# Mutating an antibody Fv against a DUF2007 domain

The target is a DUF2007 domain-containing protein from Actinomycetota.

Target sequence (residues carry no prefix): MEDEPVRVAVVPGEPEAEALCGLLRSDGIECGHRPTAEADSAFEGFGGEGGAHEILVHPRDADRAREILADVQP

Starting Fv (H: for heavy, L: for light, each numbered sequentially): VH: EVKLVESGEGLVKPGGSLKLSCAASGFTFSDYEMSWVRQTPEKRLDWVAYILSFEDLTYYADTVKGRFTISRDNARNTLYLQMSSLKSEDTAMYYCTRHGSGDEAGAMDVWGTGTTVTVSS VL: DIVMTQSQKFMSTSVGDRVSVTCKASQNVGNNLAWYQQKSGQSPKVVIYSASNRASGVPDRFTGSGSGTDFTLTISNVQSEDLAEYFCHQAFNLPQTFGGGTKLEIK

The predicted pose of the binder on its target:
Amino acid sequence: MEDEPVRVAVVPGEPEAEALCGLLRSDGIECGHRPTAEADSAFEGFGGEGGAHEILVHPRDADRAREILADVQP
Amino acid sequence: EVKLVESGEGLVKPGGSLKLSCAASGFTFSDYEMSWVRQTPEKRLDWVAYILSFEDLTYYADTVKGRFTISRDNARNTLYLQMSSLKSEDTAMYYCTRHGSGDEAGAMDVWGTGTTVTVSS
Amino acid sequence: DIVMTQSQKFMSTSVGDRVSVTCKASQNVGNNLAWYQQKSGQSPKVVIYSASNRASGVPDRFTGSGSGTDFTLTISNVQSEDLAEYFCHQAFNLPQTFGGGTKLEIK
């Protein structure tokens, strides 16, 4: 059984993370988020309360989650 | 039969501690998101804490942050709520709840029988 | 926080009637809205999930409708066993929140 979550996005803060997780949850995708300072993206140094957040889903939902998020992000 | 049974009821003084347990049976516990929800004496339902099925990420209502800890032991099919620094407003019936999966996501499709916590001088 | 408002605390009806319980969310929750029935002395039980889907074992006389911010639970042909309190609930965003409840009384 795969327990490891997959990062599908990094966003500037908690309000943005909740907004994206709300969309994923509405499609039946379990969604979590947590603060991250990981240096693997151009989002290094996102500031503000809580800092950047990574969006996490089950591996089985990752492709579908990415498709949903791609449709709503500029 | 899917079943959740809480235990750990108690009468404690303000500032005290109490640990609640929830025994799960009849389903693959590790596949499900879980919450604690409490019902006040006025019958209001307040979500207390939430734990994801895949990573032990936890989330809390502001009123309990720093005082309560939700945790799970997937090997024992058990959900926990460690409560400390208890206040009178924590007096309630505490329910263990399972979130539905797939199309039922977001809904609490199984509720336990409840366990009573009373905080009183 | 998303506030869930059930404007009527009590509703009185008769067997055979049609009754509607309303719930308003302070922000758009899409269809992420559940309804729970709680009979006296019992734990809540889900009756509607995803705004309009009946949970297993729930009679056809229970229907959910609405999306976004305005939601309705309708019970047609009310039966005496429908005496209960009804709560709406959103899990679109944390913190999860419940409506204040509507107690249905059967005359």

All structures and outcomes here come from computational prediction, and none has been confirmed by experiment.

## CDR-H2 and the target's strands

The first candidate, H:D31F+H:L57H, underperforms the starting design in silico by a wide margin. H:D31, in CDR-H1, has no stable contact with the target, while H:L57, in CDR-H2, rests against R34 on a target strand. The mutant cannot be placed on the target with confidence. A more polar histidine may suit the stem of R34 less well than leucine, or the new phenylalanine may disturb its own loop. The starting design remains the current lead.

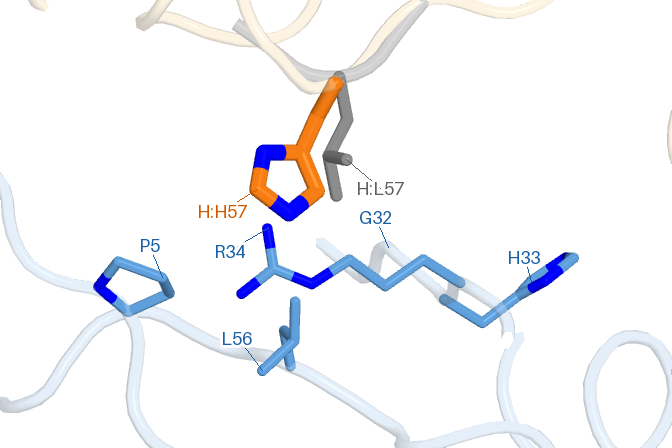
H:L57H laid onto the earlier design's pose near target G32, H33, R34 and L56, with the old side chain gray, the new one orange and target residues blue. Here and below, any dashes link polar atoms that lie close in one sampled model; the text counts only contacts that most of the models share.

With H:F54V+L:V29H, the modelled interface deteriorates severely. The ring of H:F54 lies against target P5, E30, L56, V57 and H58, and L:V29, in CDR-L1, makes no lasting contact. No reliable pose emerges for the mutant. Valine is probably too short to cover the same patch, although histidine at L:29 could also distort the light-chain loop. Neither mutation is kept.

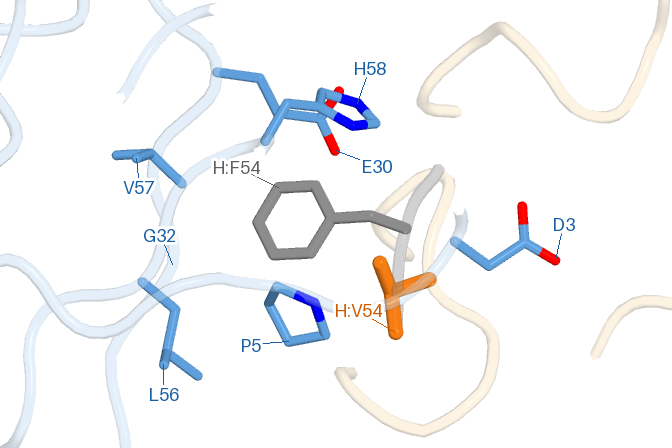
H:F54V laid onto the earlier design's pose, among target P5, E30, L56, V57 and H58.

## The light chain and the target's helix

L:N32L is a better predicted binder and becomes the current lead. The CDR-L1 asparagine only grazes R25 and S26 on the target helix, whereas leucine packs against both. Nearby, packing on target E18 passes from L:L94 to L:N93. Arginine has a hydrocarbon stem beneath its charged tip, so a nonpolar neighbor can plausibly bury useful surface even on this polar stretch.

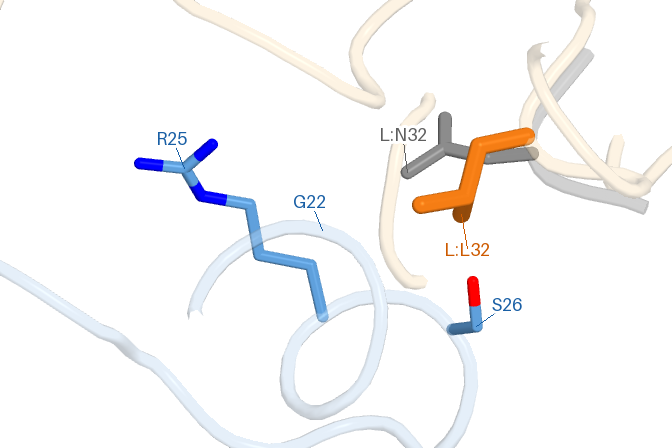
L:N32L beside target G22, R25 and S26.

L:F92Q underperforms the new lead in silico. In CDR-L3, L:F92 covers target G22, and its backbone hydrogen-bonds to R25. Glutamine merely brushes E18, A19, G22 and R25. L:L32 picks up packing on G22 and the backbone of L:A91 bonds to R25, but L:N93 loses its packing on E18 and its bond to that residue's backbone. Glycine leaves an exposed patch on a helix, which a hydrophobic group probably covers better than an amide does.

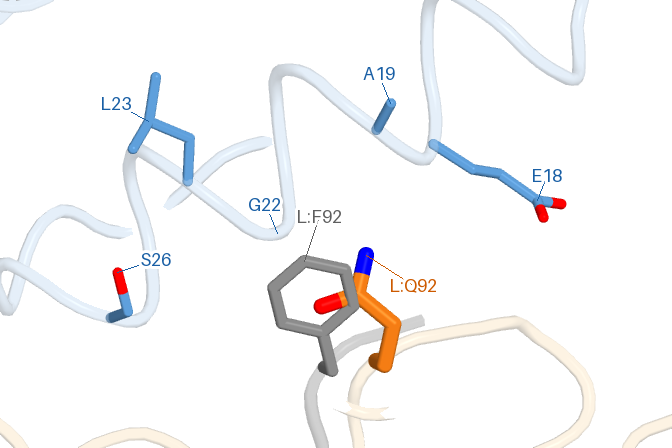
L:F92Q facing target E18, A19, G22, L23 and S26.

The candidate L:N31Y+L:F92S is a much poorer predicted binder. L:N31 lightly touches target S26, and tyrosine makes no consistent contact in its place. Serine at L:92 only skims E18 and G22, while the hydrogen bonds from L:N93 to the E18 backbone and from the L:L94 backbone to E18 disappear. This fits a need for nonpolar bulk over G22, though the tyrosine may share responsibility.

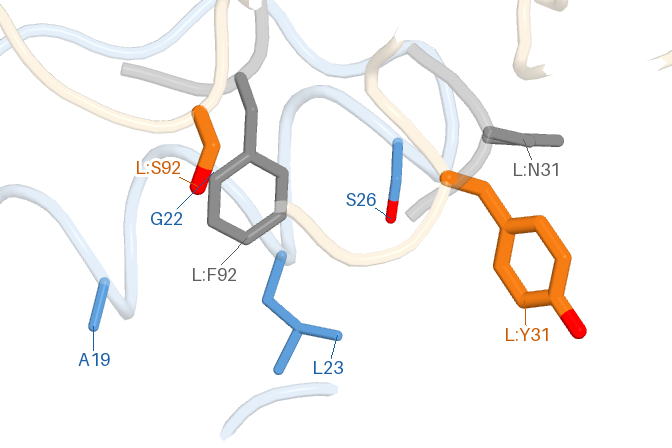
L:N31Y+L:F92S near target A19, G22, L23 and S26.

## Contacts around E18, R25 and E30

H:L52V+L:L94F makes the modelled interface deteriorate sharply. In the current lead, H:L52 packs against target E30 and the backbone of L:L94 hydrogen-bonds to E18. The mutant has no dependable pose. Valine shortens one side chain and phenylalanine enlarges the other, and either change could upset the fit.

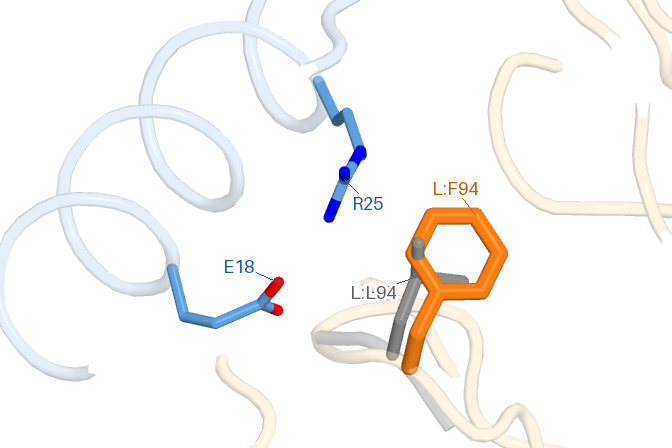
L:L94F near target E18 and R25.

L:L32N+L:L94R also underperforms heavily in silico, again without a trustworthy pose. It gives up the leucine that packs on R25 and S26 and alters the residue whose backbone binds E18. Because L:L32N simply restores the original asparagine, this candidate is the starting design plus L:L94R, which points to arginine as the reason the pose fails. Although target E14 and E18 offer negative charge nearby, so does R25 offer positive charge, and a long cationic side chain may fit badly among them.

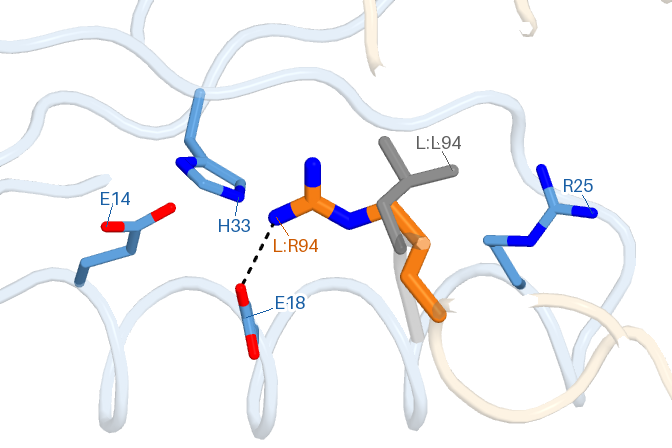
L:L94R near target E14, E18, R25 and H33.

With L:L32M, the modelled interface is essentially unchanged. Methionine packs on target R25 and S26 just as leucine does, suggesting that another aliphatic side chain of similar volume can do the job. The current lead keeps leucine.

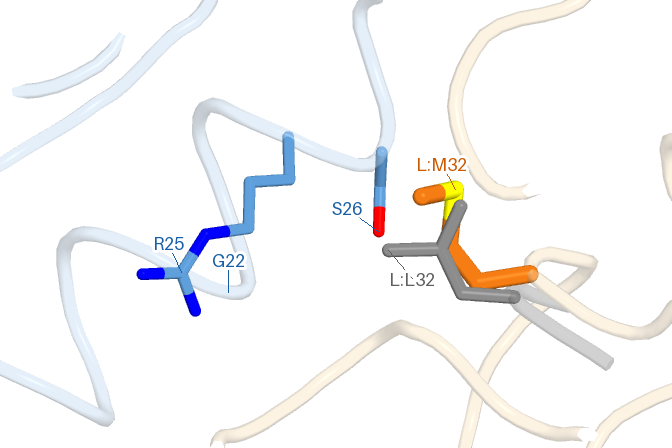
L:L32M beside target G22, R25 and S26.

H:L52S is a far poorer predicted binder. Leucine lies against E30 in a target loop, and with serine the complex can no longer be modelled confidently. This single mutation shows that H:52 is sensitive in its own right. Its nonpolar bulk may both cover the target and support the shape of CDR-H2, which would also be consistent with the earlier candidate carrying valine there.

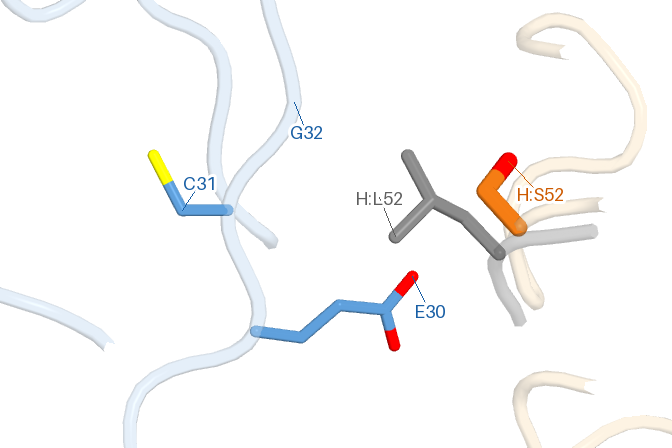
H:L52S next to target E30, C31 and G32.

For L:L32F, the modelled interface deteriorates greatly. Phenylalanine still packs on target R25 and S26, so the contacts do not explain the loss. A rigid, larger ring may be harder to accommodate than leucine or methionine; hydrophobicity alone is evidently insufficient.

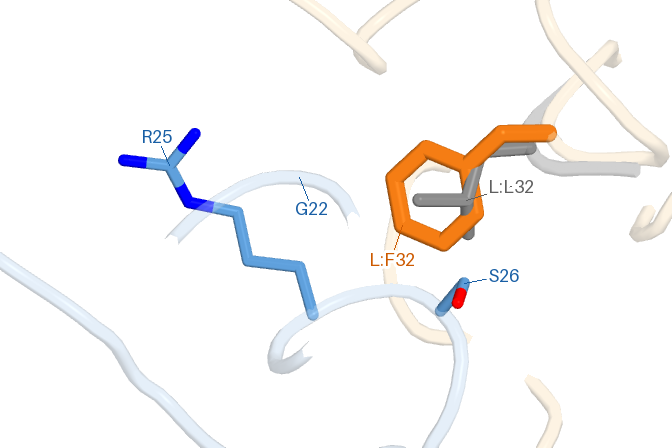
L:L32F beside target G22, R25 and S26.

L:F92I performs about as well as the current lead in silico. Isoleucine preserves both the packing on G22 and the backbone hydrogen bond to R25, although L:N93 no longer packs on E18. Set beside glutamine and serine, it suggests that this position needs a substantial hydrophobic group, which need not be aromatic. Phenylalanine stays.

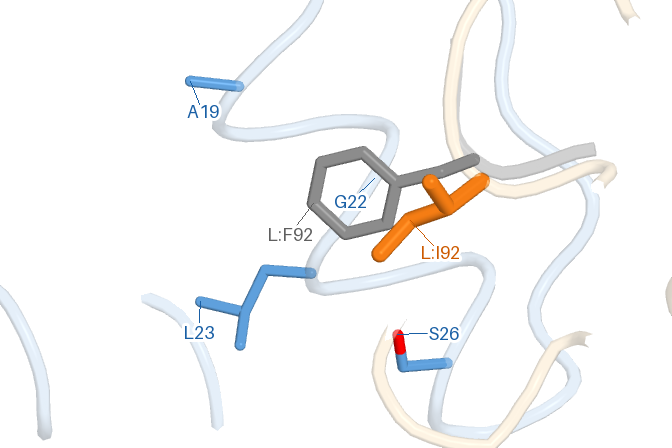
L:F92I facing target A19, G22, L23 and S26.

L:N93H is neither a better nor a poorer predicted binder, and it is not adopted. Asparagine packs on E18 and hydrogen-bonds to its side chain and backbone, whereas histidine holds no persistent contact. The backbone bonds from L:F92 to R25 and from L:L94 to E18 also vanish, and H:E33 exchanges its packing on E30 for a salt bridge with R25. That bridge may compensate, but the contacts do not readily explain how so much rearrangement costs so little.

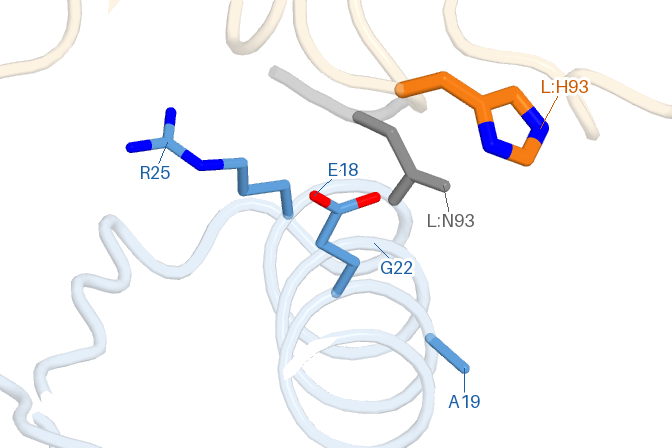
L:N93H near target E18, A19, G22 and R25.

## The E30 loop, the P5 edge and S26

With H:E33L, the modelled interface improves, and this candidate becomes the current lead. The CDR-H1 glutamate packs against target E30, bringing like charges close together. Leucine keeps the packing and removes the negative charge, so relief of repulsion is the likely explanation. In addition, H:Y50 gains a hydrogen bond to R25, and L:L94 again packs on E18.

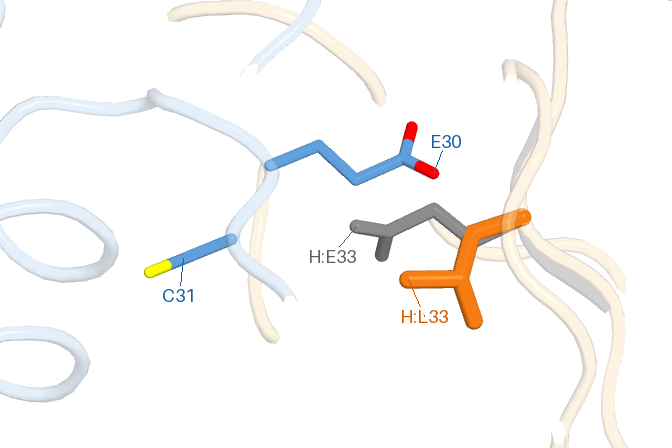
H:E33L next to target E30 and C31.

H:D31Q+H:E55G outperforms that lead in silico, and both mutations are carried forward. H:Q31 just reaches target E30, where aspartate had no regular contact. H:E55 packs on P5 and forms a salt bridge with R34, but glycine gives up both and only grazes D3 and P5. The neighbors adjust: H:L57 moves its packing from R34 to target L56, H:Y59 packs on G32, H:L52 loosens from E30, and the bond from H:Y50 to R25 is lost.

Removing acidic side chains may help against this acidic target, and glycine may let CDR-H2 settle differently. Neither mutation is tested alone, so the gain belongs to the pair. It does show that the salt bridge to R34 is dispensable in this setting.

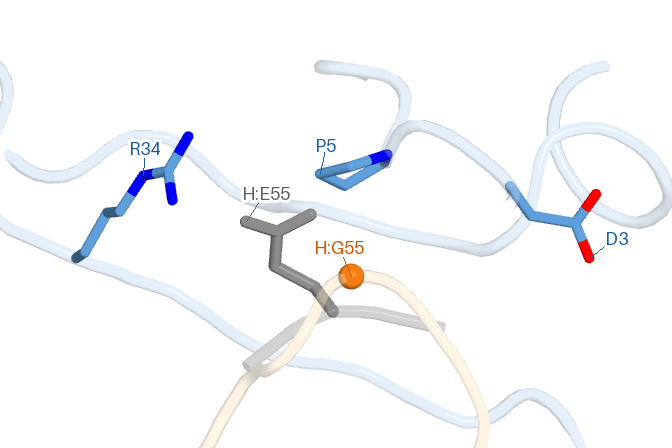
H:E55G near target D3, P5 and R34.

H:L52H is a poorer predicted binder than the current lead. Leucine now makes only glancing contact with target E30, C31 and G32, while histidine hydrogen-bonds to E30 and packs on E30 and G32. H:L57 shifts off target L56 and onto G32 and R34. The added contacts bring no benefit, perhaps because burying a polar ring is costly or because it displaces the neighboring side chain.

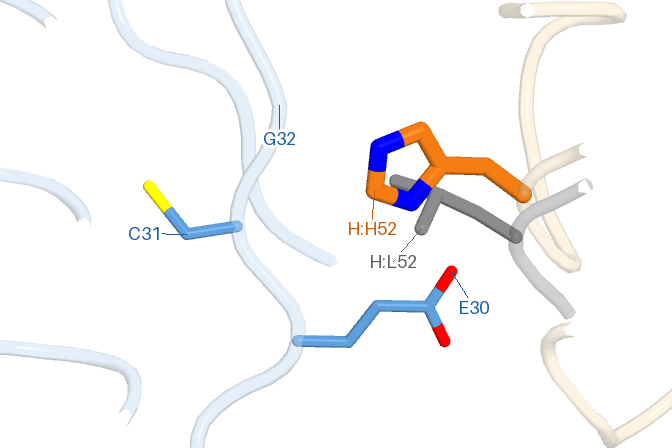
H:L52H next to target E30, C31 and G32.

L:L32S underperforms in silico and is not kept. Serine forms a hydrogen bond to target S26 but gives up leucine's packing on R25 and S26. An exposed hydrogen bond competes with water and probably cannot repay the lost surface, in keeping with the poorer showing of the original asparagine.

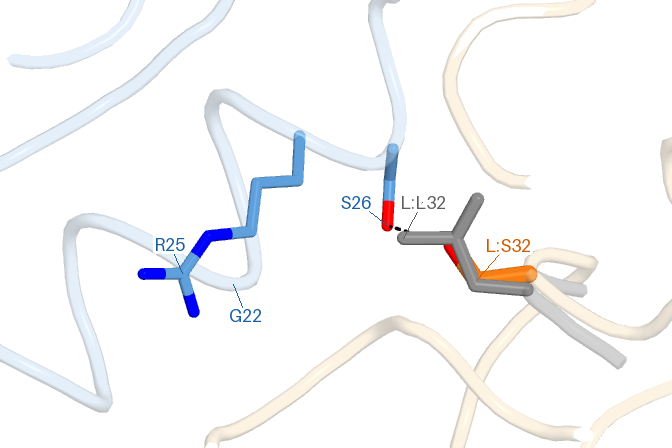
L:L32S beside target G22, R25 and S26.

## What the target wants from a binder

The best design combines H:D31Q+H:E33L+H:E55G+L:N32L. It has a confidently modelled interface and is a far better predicted binder than the starting Fv.

Final sequence: VH: EVKLVESGEGLVKPGGSLKLSCAASGFTFSQYLMSWVRQTPEKRLDWVAYILSFGDLTYYADTVKGRFTISRDNARNTLYLQMSSLKSEDTAMYYCTRHGSGDEAGAMDVWGTGTTVTVSS VL: DIVMTQSQKFMSTSVGDRVSVTCKASQNVGNLLAWYQQKSGQSPKVVIYSASNRASGVPDRFTGSGSGTDFTLTISNVQSEDLAEYFCHQAFNLPQTFGGGTKLEIK

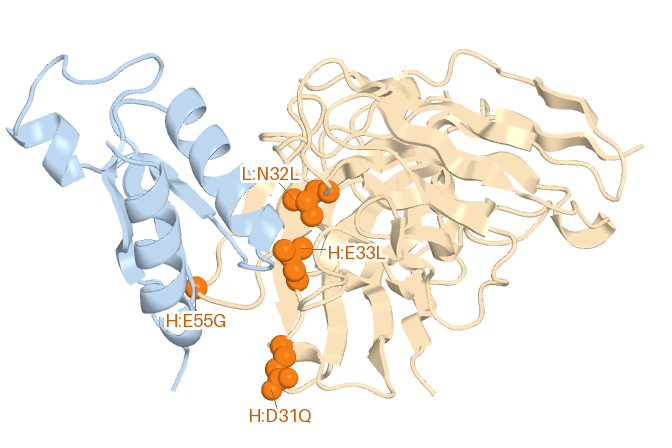
The whole final complex, with the target pale blue, the binder pale orange and side chains that differ from the start as orange spheres.

On the target helix, the predictions favor nonpolar side chains of the right size. L:32 suits leucine or methionine against R25 and S26, while asparagine, serine and phenylalanine do worse. L:92 suits phenylalanine or isoleucine over G22, with its backbone bonded to R25. L:N93 and the backbone of L:L94 hydrogen-bond to E18. Histidine is tolerated at L:93, but leucine remains the safest choice at L:94.

Around target E30, the predictions favor an uncharged leucine at H:33 and retention of leucine at H:52, with H:S53 supplying hydrogen bonds. H:F54 spans the patch from P5 to H58, H:L57 packs on target L56, and H:Y59 packs on G32 and bonds to the H33 backbone. The case for H:F54 and H:L57 rests on their contacts and on paired mutations only, just as H:Q31 and H:G55 are favored only together.

The predictions argue against negative charge facing E30, arginine at L:94, an aromatic ring at L:32, and polar replacements at H:52, L:32 or L:92, even where the replacement adds a hydrogen bond.